Researcher: The binder covers a surface of helices, strands and loops on a tetratricopeptide repeat-containing protein from Mucilaginibacter.

Target: MTNSHPYELFAAASQLVQQQLLFDAMRQFMDITRLYPDHELADDALYNAGLCHFHMNSFKSAILIFRELIQNYPDATIYQDDNTREFGRTAAKAHYSIINCYLGLNEVEEAKAELAMLSNFEDAYVFSAMNETISYKNLGLIAIQTFEQLK

Starting 93-residue minibinder: NDDDEIFIILARLGWDELLDGLSDEDKEIVEELLERVRDAMDDGDDDDSDDVDWAEIYDDFIEEFPEDDELRRLVKEILQAIEAQQIAQSFWF

Structure prediction before any mutation:
């Protein structure tokens, strides 16, 4: 495969994350989506770029990227492999991550407003180690409740 | 810290009311569960990311107390709430 192939580029960006080179990883994930906007990894790459911003505490930038994902990839699904324990549309995961961005900004009312959007994604979930499903809506609710109790 | 997380989870479950409904024996059993969880979370802090096996904790625990379906449901609910808290607080690629 060539270095321009989306799967190889995605793996390389993932290695930059492992090396804690989050800014470089973010740029490469953004490039995957820009160069291959119709590829099955395009939404996953855009999500990972937003997550890189989140881990750099760039919460407003992360929100912008997650909003771009929701607008441009409303029906794309999370990429599946043998080890994937996340299911449903990637936009659900983006809404959940926007909630956590707002909590990072101490904007609880905005987080609660975003939680309401997850009612449209009741079939998007993670599969727990105890073999139970946890919806992204429930994860968002837990994040808000935890933030409010620690205040 | 892990104690604050467990307290938050118990508050979400309405733990004060649940405790009032338990026998003294069942309260001791739940306290033992929470100690095992605390120990598992403390051990994980120093090592790798995969050393808490929630399903194993559950399976080991119910083998010791096999005949109380309501207690088993409560133990499972507690462990599921703790795992969900960990997932909600960790942002993995």
């Amino acid at each position: 495969m060539t270095n321009s192939h989306p799967y190889e580029l995605f793996a390389a960006a993932s290695q930059l994350v492992q090396q804690q080179l989050l800014f470089d990883a973010m740029r490469q994930f953004m490039d995957i989506t820009r160069l291959y906007p119709d590829h099955e990894l395009a939404d996953d790459a855009l999500y990972n770029a937003g997550l890189c911003h989140f881990h750099m505490n760039s919460f407003k930038s992360a929100i912008l990227i997650f909003r771009e994902l929701i607008q441009n990839y409303p029906d794309a699904t999370i990429y599946q492999d043998d080890n994937t324990r996340e299911f449903g549309r990637t936009a659900a995961k983006a809404h959940y991550s926007i909630i956590n961005c707002y909590l990072g900004l101490n904007e609880v009312e905005e987080a609660k407003a975003e939680l309401a959007m997850l009612s449209n994604f009741e079939d998007a979930y993670v599969f727990s180690a105890m073999n139970e499903t946890i919806s992204y809506k429930n994860l968002g609710l837990i994040a808000i409740q935890t933030f409010e109790q620690l205040k | 810290n892990d104690d604050d997380e467990i307290f938050i989870i118990l508050a979400r479950l309405g733990w004060d009311e649940l405790l009032d409904g338990l026998s003294d024996e069942d309260k001791e059993i739940v306290e033992e569960l929470l100690e095992r969880v605390r120990d598992a979370m403390d051990d994980g802090d120093d090592d790798d990311s995969d050393d808490v096996d929630w399903a194993e904790i559950y399976d080991d625990f119910i083998e010791e107390f096999p005949e109380d379906d309501e207690l088993r449901r409560l133990v499972k609910e507690i462990l599921q709430a703790i795992e969900a808290q960990q997932i909600a607080q960790s942002f993995w690629f």

Modeller: Structures and outcomes alike are computed, by comparing predicted interfaces, and none is measured. Each variant is judged against the baseline, the best design so far.

Researcher: In the binder's fifth helix, K76 touches target M130 and salt-bridges to E132, while E83 contacts target S128 and A129. Is K76F with E83D worth pursuing?

Modeller: Yes, predicted binding improves, making this the baseline. F76 packs against target M130 and E132. D83 keeps a hydrogen bond to A129's backbone and adds others to S128 and M130's backbone. Aromatic packing or the shorter acid's fit could be responsible.

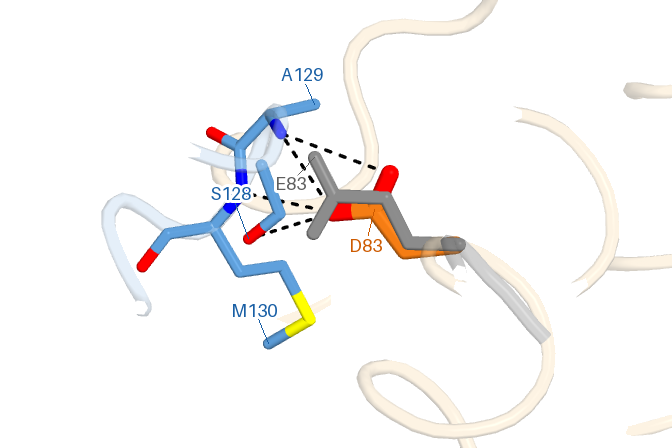
E83D beside target S128, A129 and M130, with the old side chain gray, the new orange and the target blue. Only one of the repeated predictions is pictured each time, with dashes for its possible hydrogen bonds; the text follows the consensus of the predictions, so the two can differ.

Researcher: Binder A88 touches target I142 and hydrogen-bonds through its backbone to Y96. At the binder's tip, F93 nestles among target V17, N48, L51, C52 and H55. Characterise A88F with F93Y.

Modeller: Very unfavourable in prediction, with no reliable placement. Both mutations add bulk, so crowding is plausible.

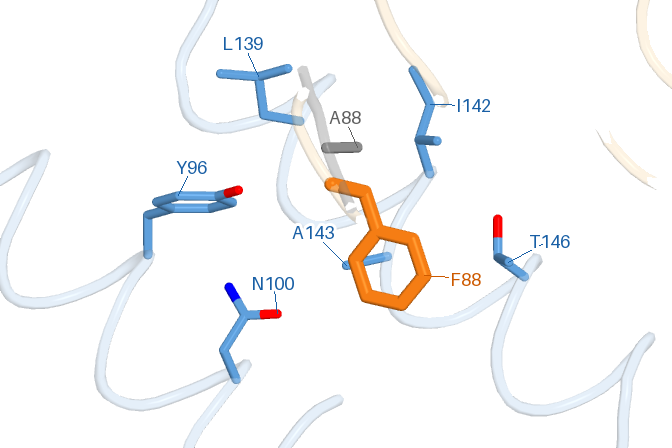
A88F with target Y96, L139 and I142.

Researcher: Binder Q80 hydrogen-bonds to target S128 and touches E132. Tighter or looser with Q80F and F93Y?

Modeller: Neither, really, as modelled, so the baseline stays. The binder shifts, and Y93 leaves the pocket for target S14. F80 spreads over target S128, M130 and E132 through I134, perhaps compensating. This also casts suspicion on A88F in the previous variant.

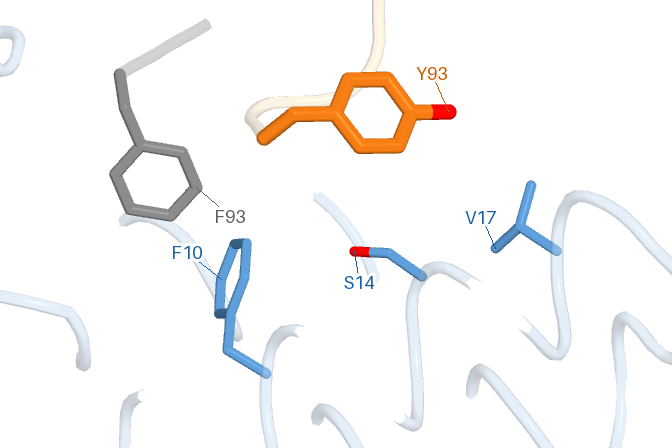
F93Y with target F10, S14 and V17.

Researcher: Binder R12, in the first helix, currently lacks steady contact. F91, in the tail, touches target F54 and N100, its backbone bonding to H55. Is R12I with F91E worthwhile?

Modeller: No, predicted binding is far worse, without a dependable pose. Putting a charge against a largely nonpolar patch may be costly.

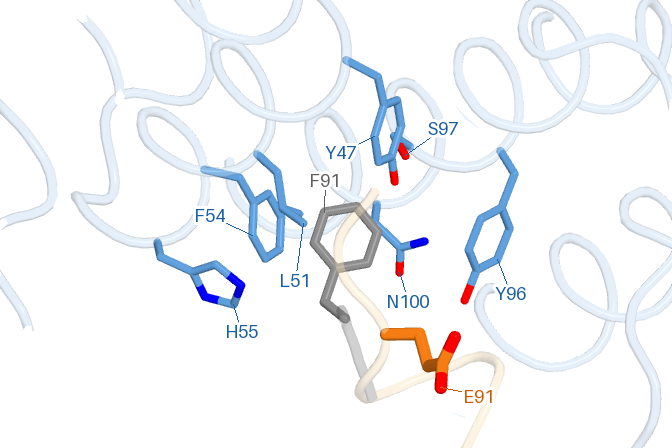
F91E with target L51, F54, H55 and N100.

Researcher: Binder I9 has no stable contact, while D83 bonds to target S128, A129 and M130. What is the effect of I9V with D83F?

Modeller: Unfavourable: modelled binding suffers. V9 stays uninvolved, and F83 rests against target R85 and S128 as the binder moves. Its ring cannot reproduce aspartate's hydrogen bonds, a likely cost.

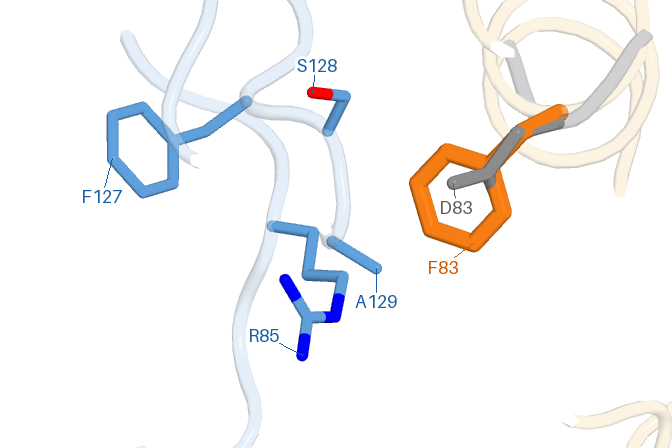
D83F with target R85, S128 and A129.

Researcher: Binder Q85 hydrogen-bonds to target T146. Tighter or looser after Q85L with R12Q?

Modeller: Looser, in prediction. Q12 grazes target I142 and T146, and L85 meets L139. The pose shifts and binder D83 loses contacts, so the new nonpolar packing apparently cannot repay the lost hydrogen bonds.

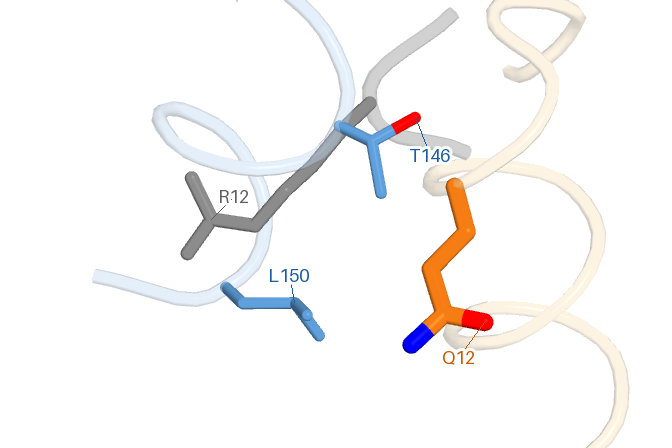
R12Q with target T146 and L150.

Researcher: Does D83M with F93M merit pursuit, replacing the binder's loop-binding acid and pocket-filling ring?

Modeller: No, computed binding is much worse, and no trustworthy pose emerges. Flexible methionine offers neither a carboxylate nor a flat ring, and either loss could matter.

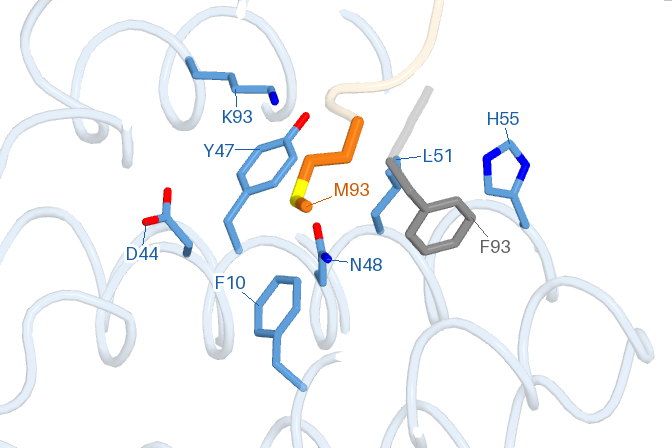
F93M with target N48, L51 and H55.

Researcher: Binder L13 has no steady target contact, and W54, in the fourth helix, leans on target M130. Characterise L13N with W54A.

Modeller: Strongly favourable: predicted binding improves greatly, and this becomes the baseline. N13 still lacks steady contact and A54 only brushes target M130. Elsewhere, binder R12 gains hydrogen bonds to target T146 and Q149, and binder W92 packs against target Y96, though D83 loses its bonds to target S128 and M130. Removing bulk may let the binder settle better, but neither mutation is isolated.

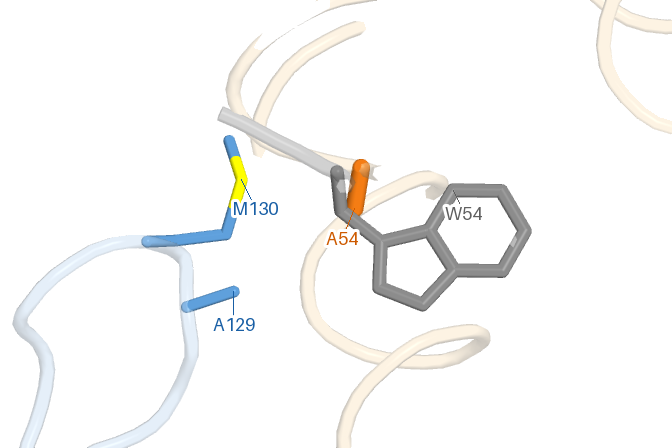
W54A with target A129 and M130.

Researcher: Binder Q80 still contacts target S128 and E132, and F91 target F54, H55 and N100. Tighter or looser with Q80S and F91H?

Modeller: Much looser, as modelled. S80 touches target M130 and E132, while H91 makes only a backbone bond to target K93. The binder shifts and R12 loses its hydrogen bonds. As with glutamate, a more polar residue at 91 may suit that patch poorly.

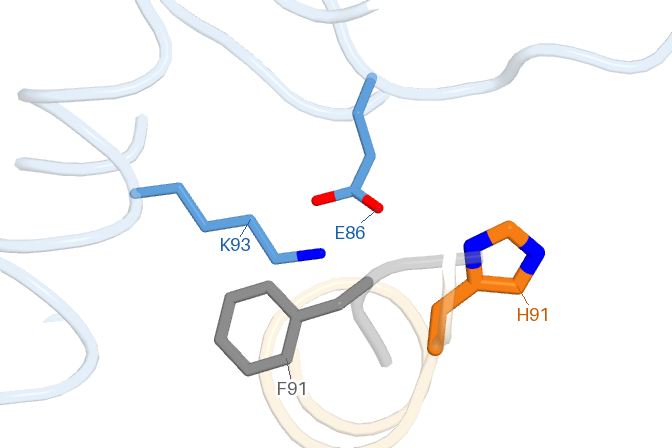
F91H with target E86 and K93.

Researcher: Binder A55 skims target A129 and M130, and F93 occupies its pocket. Is A55S with F93R worth pursuing?

Modeller: No, predicted binding falls sharply. S55 skims the same residues, but R93 salt-bridges to target D81 in a shifted pose. That ion pair seems a poor exchange for a buried ring.

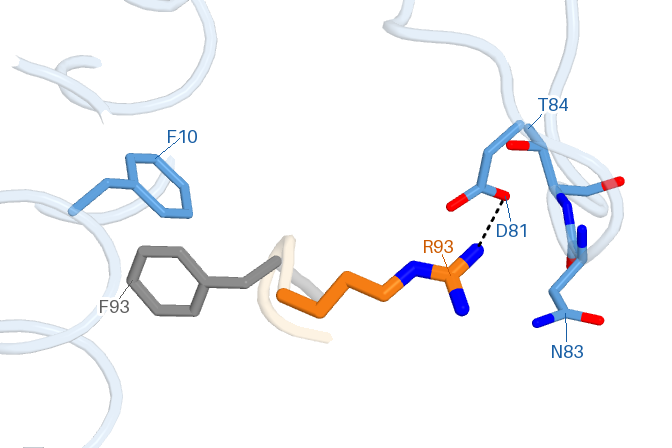
F93R with target F10, D81 and T84.

Researcher: Binder A54 brushes target M130. How does A54M fare with F93L in that same pocket?

Modeller: Unfavourably: computed binding weakens. M54 packs against target M130, but L93 only grazes H55, and binder W92 loses target E86 and K93. Hydrophobicity alone seems insufficient at 93, although restored bulk at 54 may also hurt.

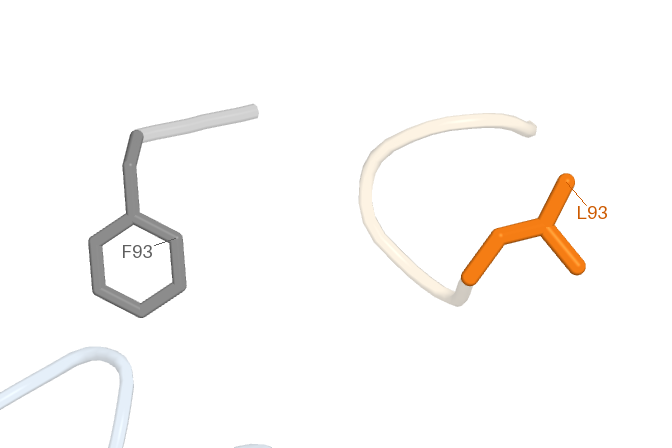
Close-up of F93L.

Researcher: Binder L79 rests on target M130, and A88 sits against target Y96 and I142. Tighter or looser after L79Q with A88V?

Modeller: Far looser in prediction, with no credible pose. Glutamine makes a nonpolar contact polar, and branched valine may crowd alanine's space.

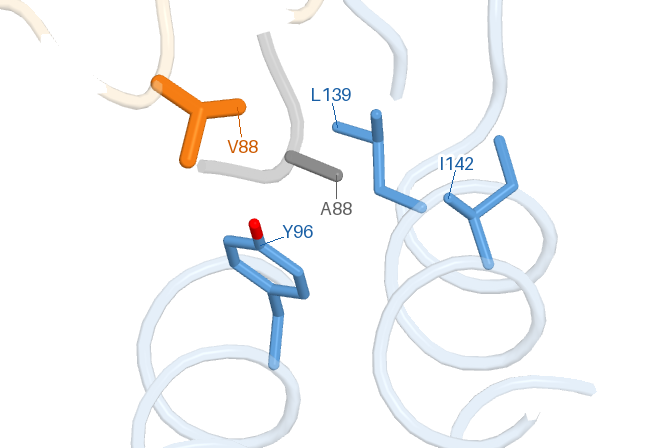
A88V with target Y96, L139 and I142.

Researcher: Binder I8 packs against target Q149 and L150. Is I8V worthwhile alongside A88T?

Modeller: No, modelled binding is far worse. V8 loses steady contact. T88 hydrogen-bonds to target Y96 and K93 and touches Y136, but the binder shifts and R12's bonds disappear. Every larger residue tried at 88 accompanies a steep decline, suggesting limited room.

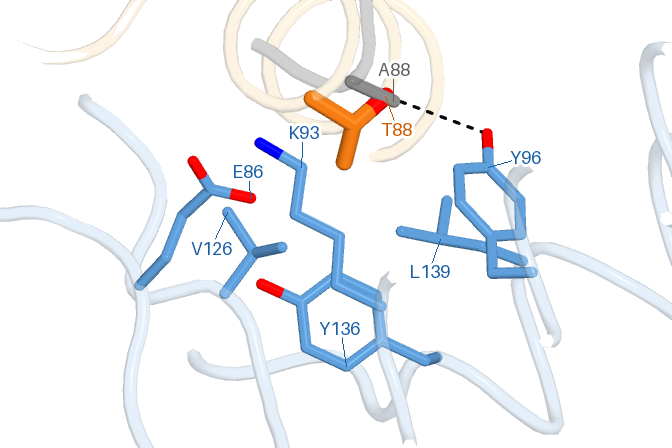
A88T with target K93, Y96 and Y136.

Researcher: Binder Y58 lies against target M130. Characterise Y58G with F93H, replacing the pocket's ring.

Modeller: Very unfavourable in prediction. The binder adopts a different pose, with G58 lacking steady contact and H93 just reaching target F10. Glycine may loosen the fourth helix, and histidine may be too polar for the pocket.

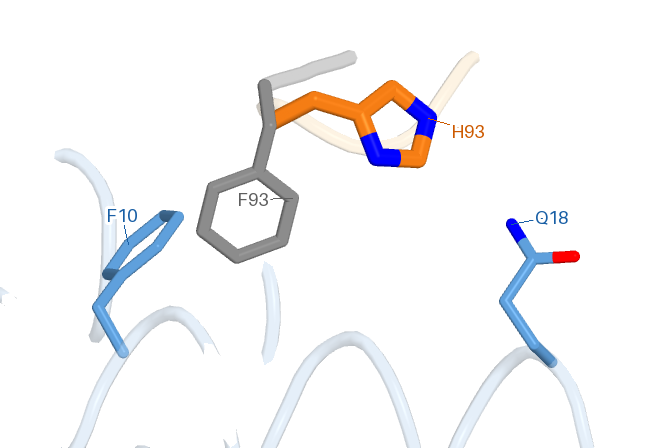
F93H with target F10 and Q18.

Researcher: Binder R12 touches target Q145 and bonds to T146 and Q149, while A84 grazes target I134, L139 and I142. Tighter or looser with R12K and A84S?

Modeller: Much looser, as computed. K12 merely touches target Q149, S84 keeps the same light contacts, and binder W92 loses target K93, Y96 and Y136. Lysine preserves the charge but probably cannot match arginine's spread of hydrogen-bond donors. Serine's polarity could also contribute.

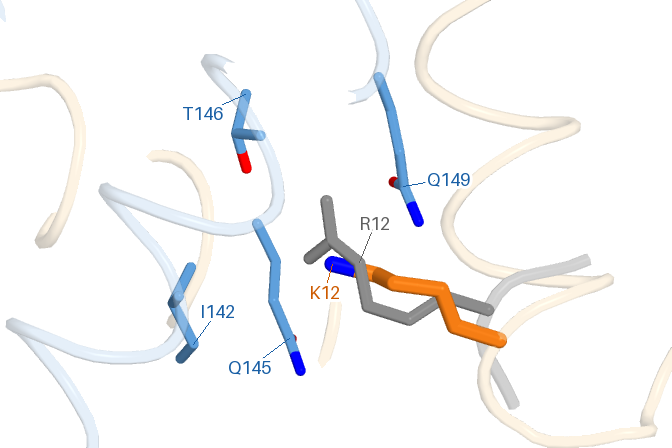
R12K with target Q145, T146 and Q149.

Researcher: Binder I8 covers target Q149 and L150, and D83 bonds to target A129's backbone. Is I8T with D83T worth pursuing?

Modeller: No, predicted binding drops steeply. T83 retains that bond, and T8 keeps only target L150. The pose shifts and binder Q85 loses target T146. Less nonpolar surface at 8 may matter, but these contacts do not settle the cause.

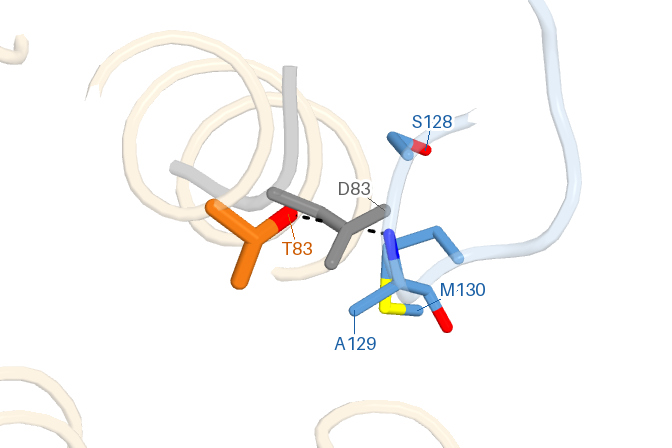
D83T with target S128, A129 and M130.

Researcher: Binder F76 packs against target M130 and E132. What does F76Y do alongside F93H at the pocket?

Modeller: Modelled binding suffers badly. Y76 keeps that packing and adds a bond to target M130's backbone, but H93 again only skims target F10, and the shifted binder loses R12's bonds. The vacated pocket is the likelier cause.

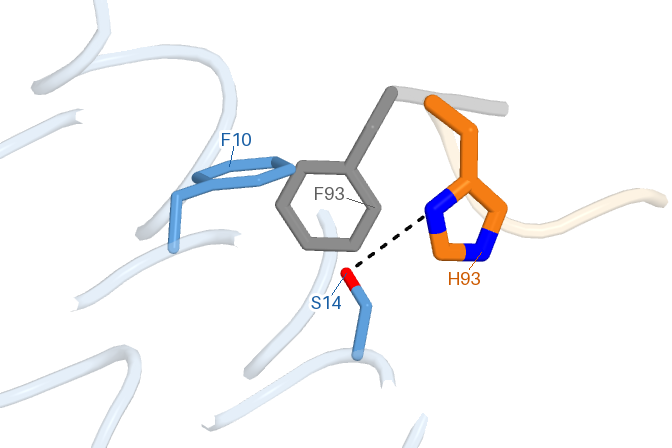
F93H with target F10 and S14.

Researcher: Which design comes out best overall?

Modeller: The one carrying L13N, W54A, K76F and E83D. Its interface is confidently modelled, and predicted binding is far better than at the start.

Final sequence: NDDDEIFIILARNGWDELLDGLSDEDKEIVEELLERVRDAMDDGDDDDSDDVDAAEIYDDFIEEFPEDDELRRLVFEILQAIDAQQIAQSFWF

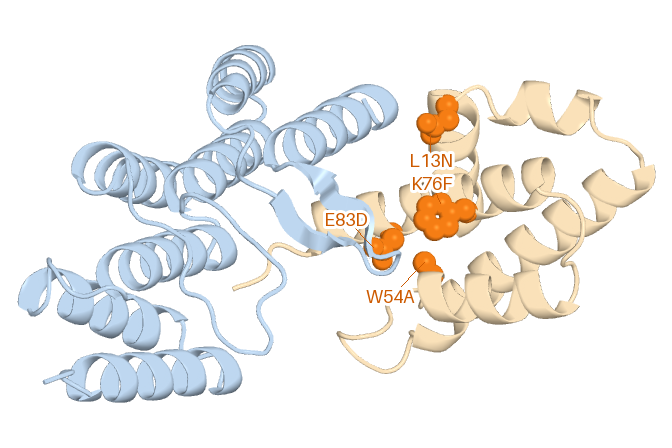
The final complex, with the target pale blue, the binder pale orange and the mutated side chains as orange spheres.

Researcher: What does this target want from a binder?

Modeller: The predictions favour an aromatic tail: F93 in the pocket around target L51 and C52, F91 against target F54 and N100, and W92 against target Y96 and Y136. Beside target I142, they favour a small residue, binder A88.

Along the target's last helix, they favour nonpolar I8 and hydrogen bonds from binder R12 and Q85. Around target M130, they favour packing from binder Y58, F76 and L79, with Q80 and D83 bonding to target S128 and A129, and I87 covering target V126 and L139. The best design also has little bulk at binder position 54.

Avoid enlarging binder position 88, putting polar residues at 91, or swapping R12 for lysine. Keep phenylalanine at 93: only tyrosine, paired with Q80F, breaks even. Since the mutations all come in pairs, these individual preferences remain inferences.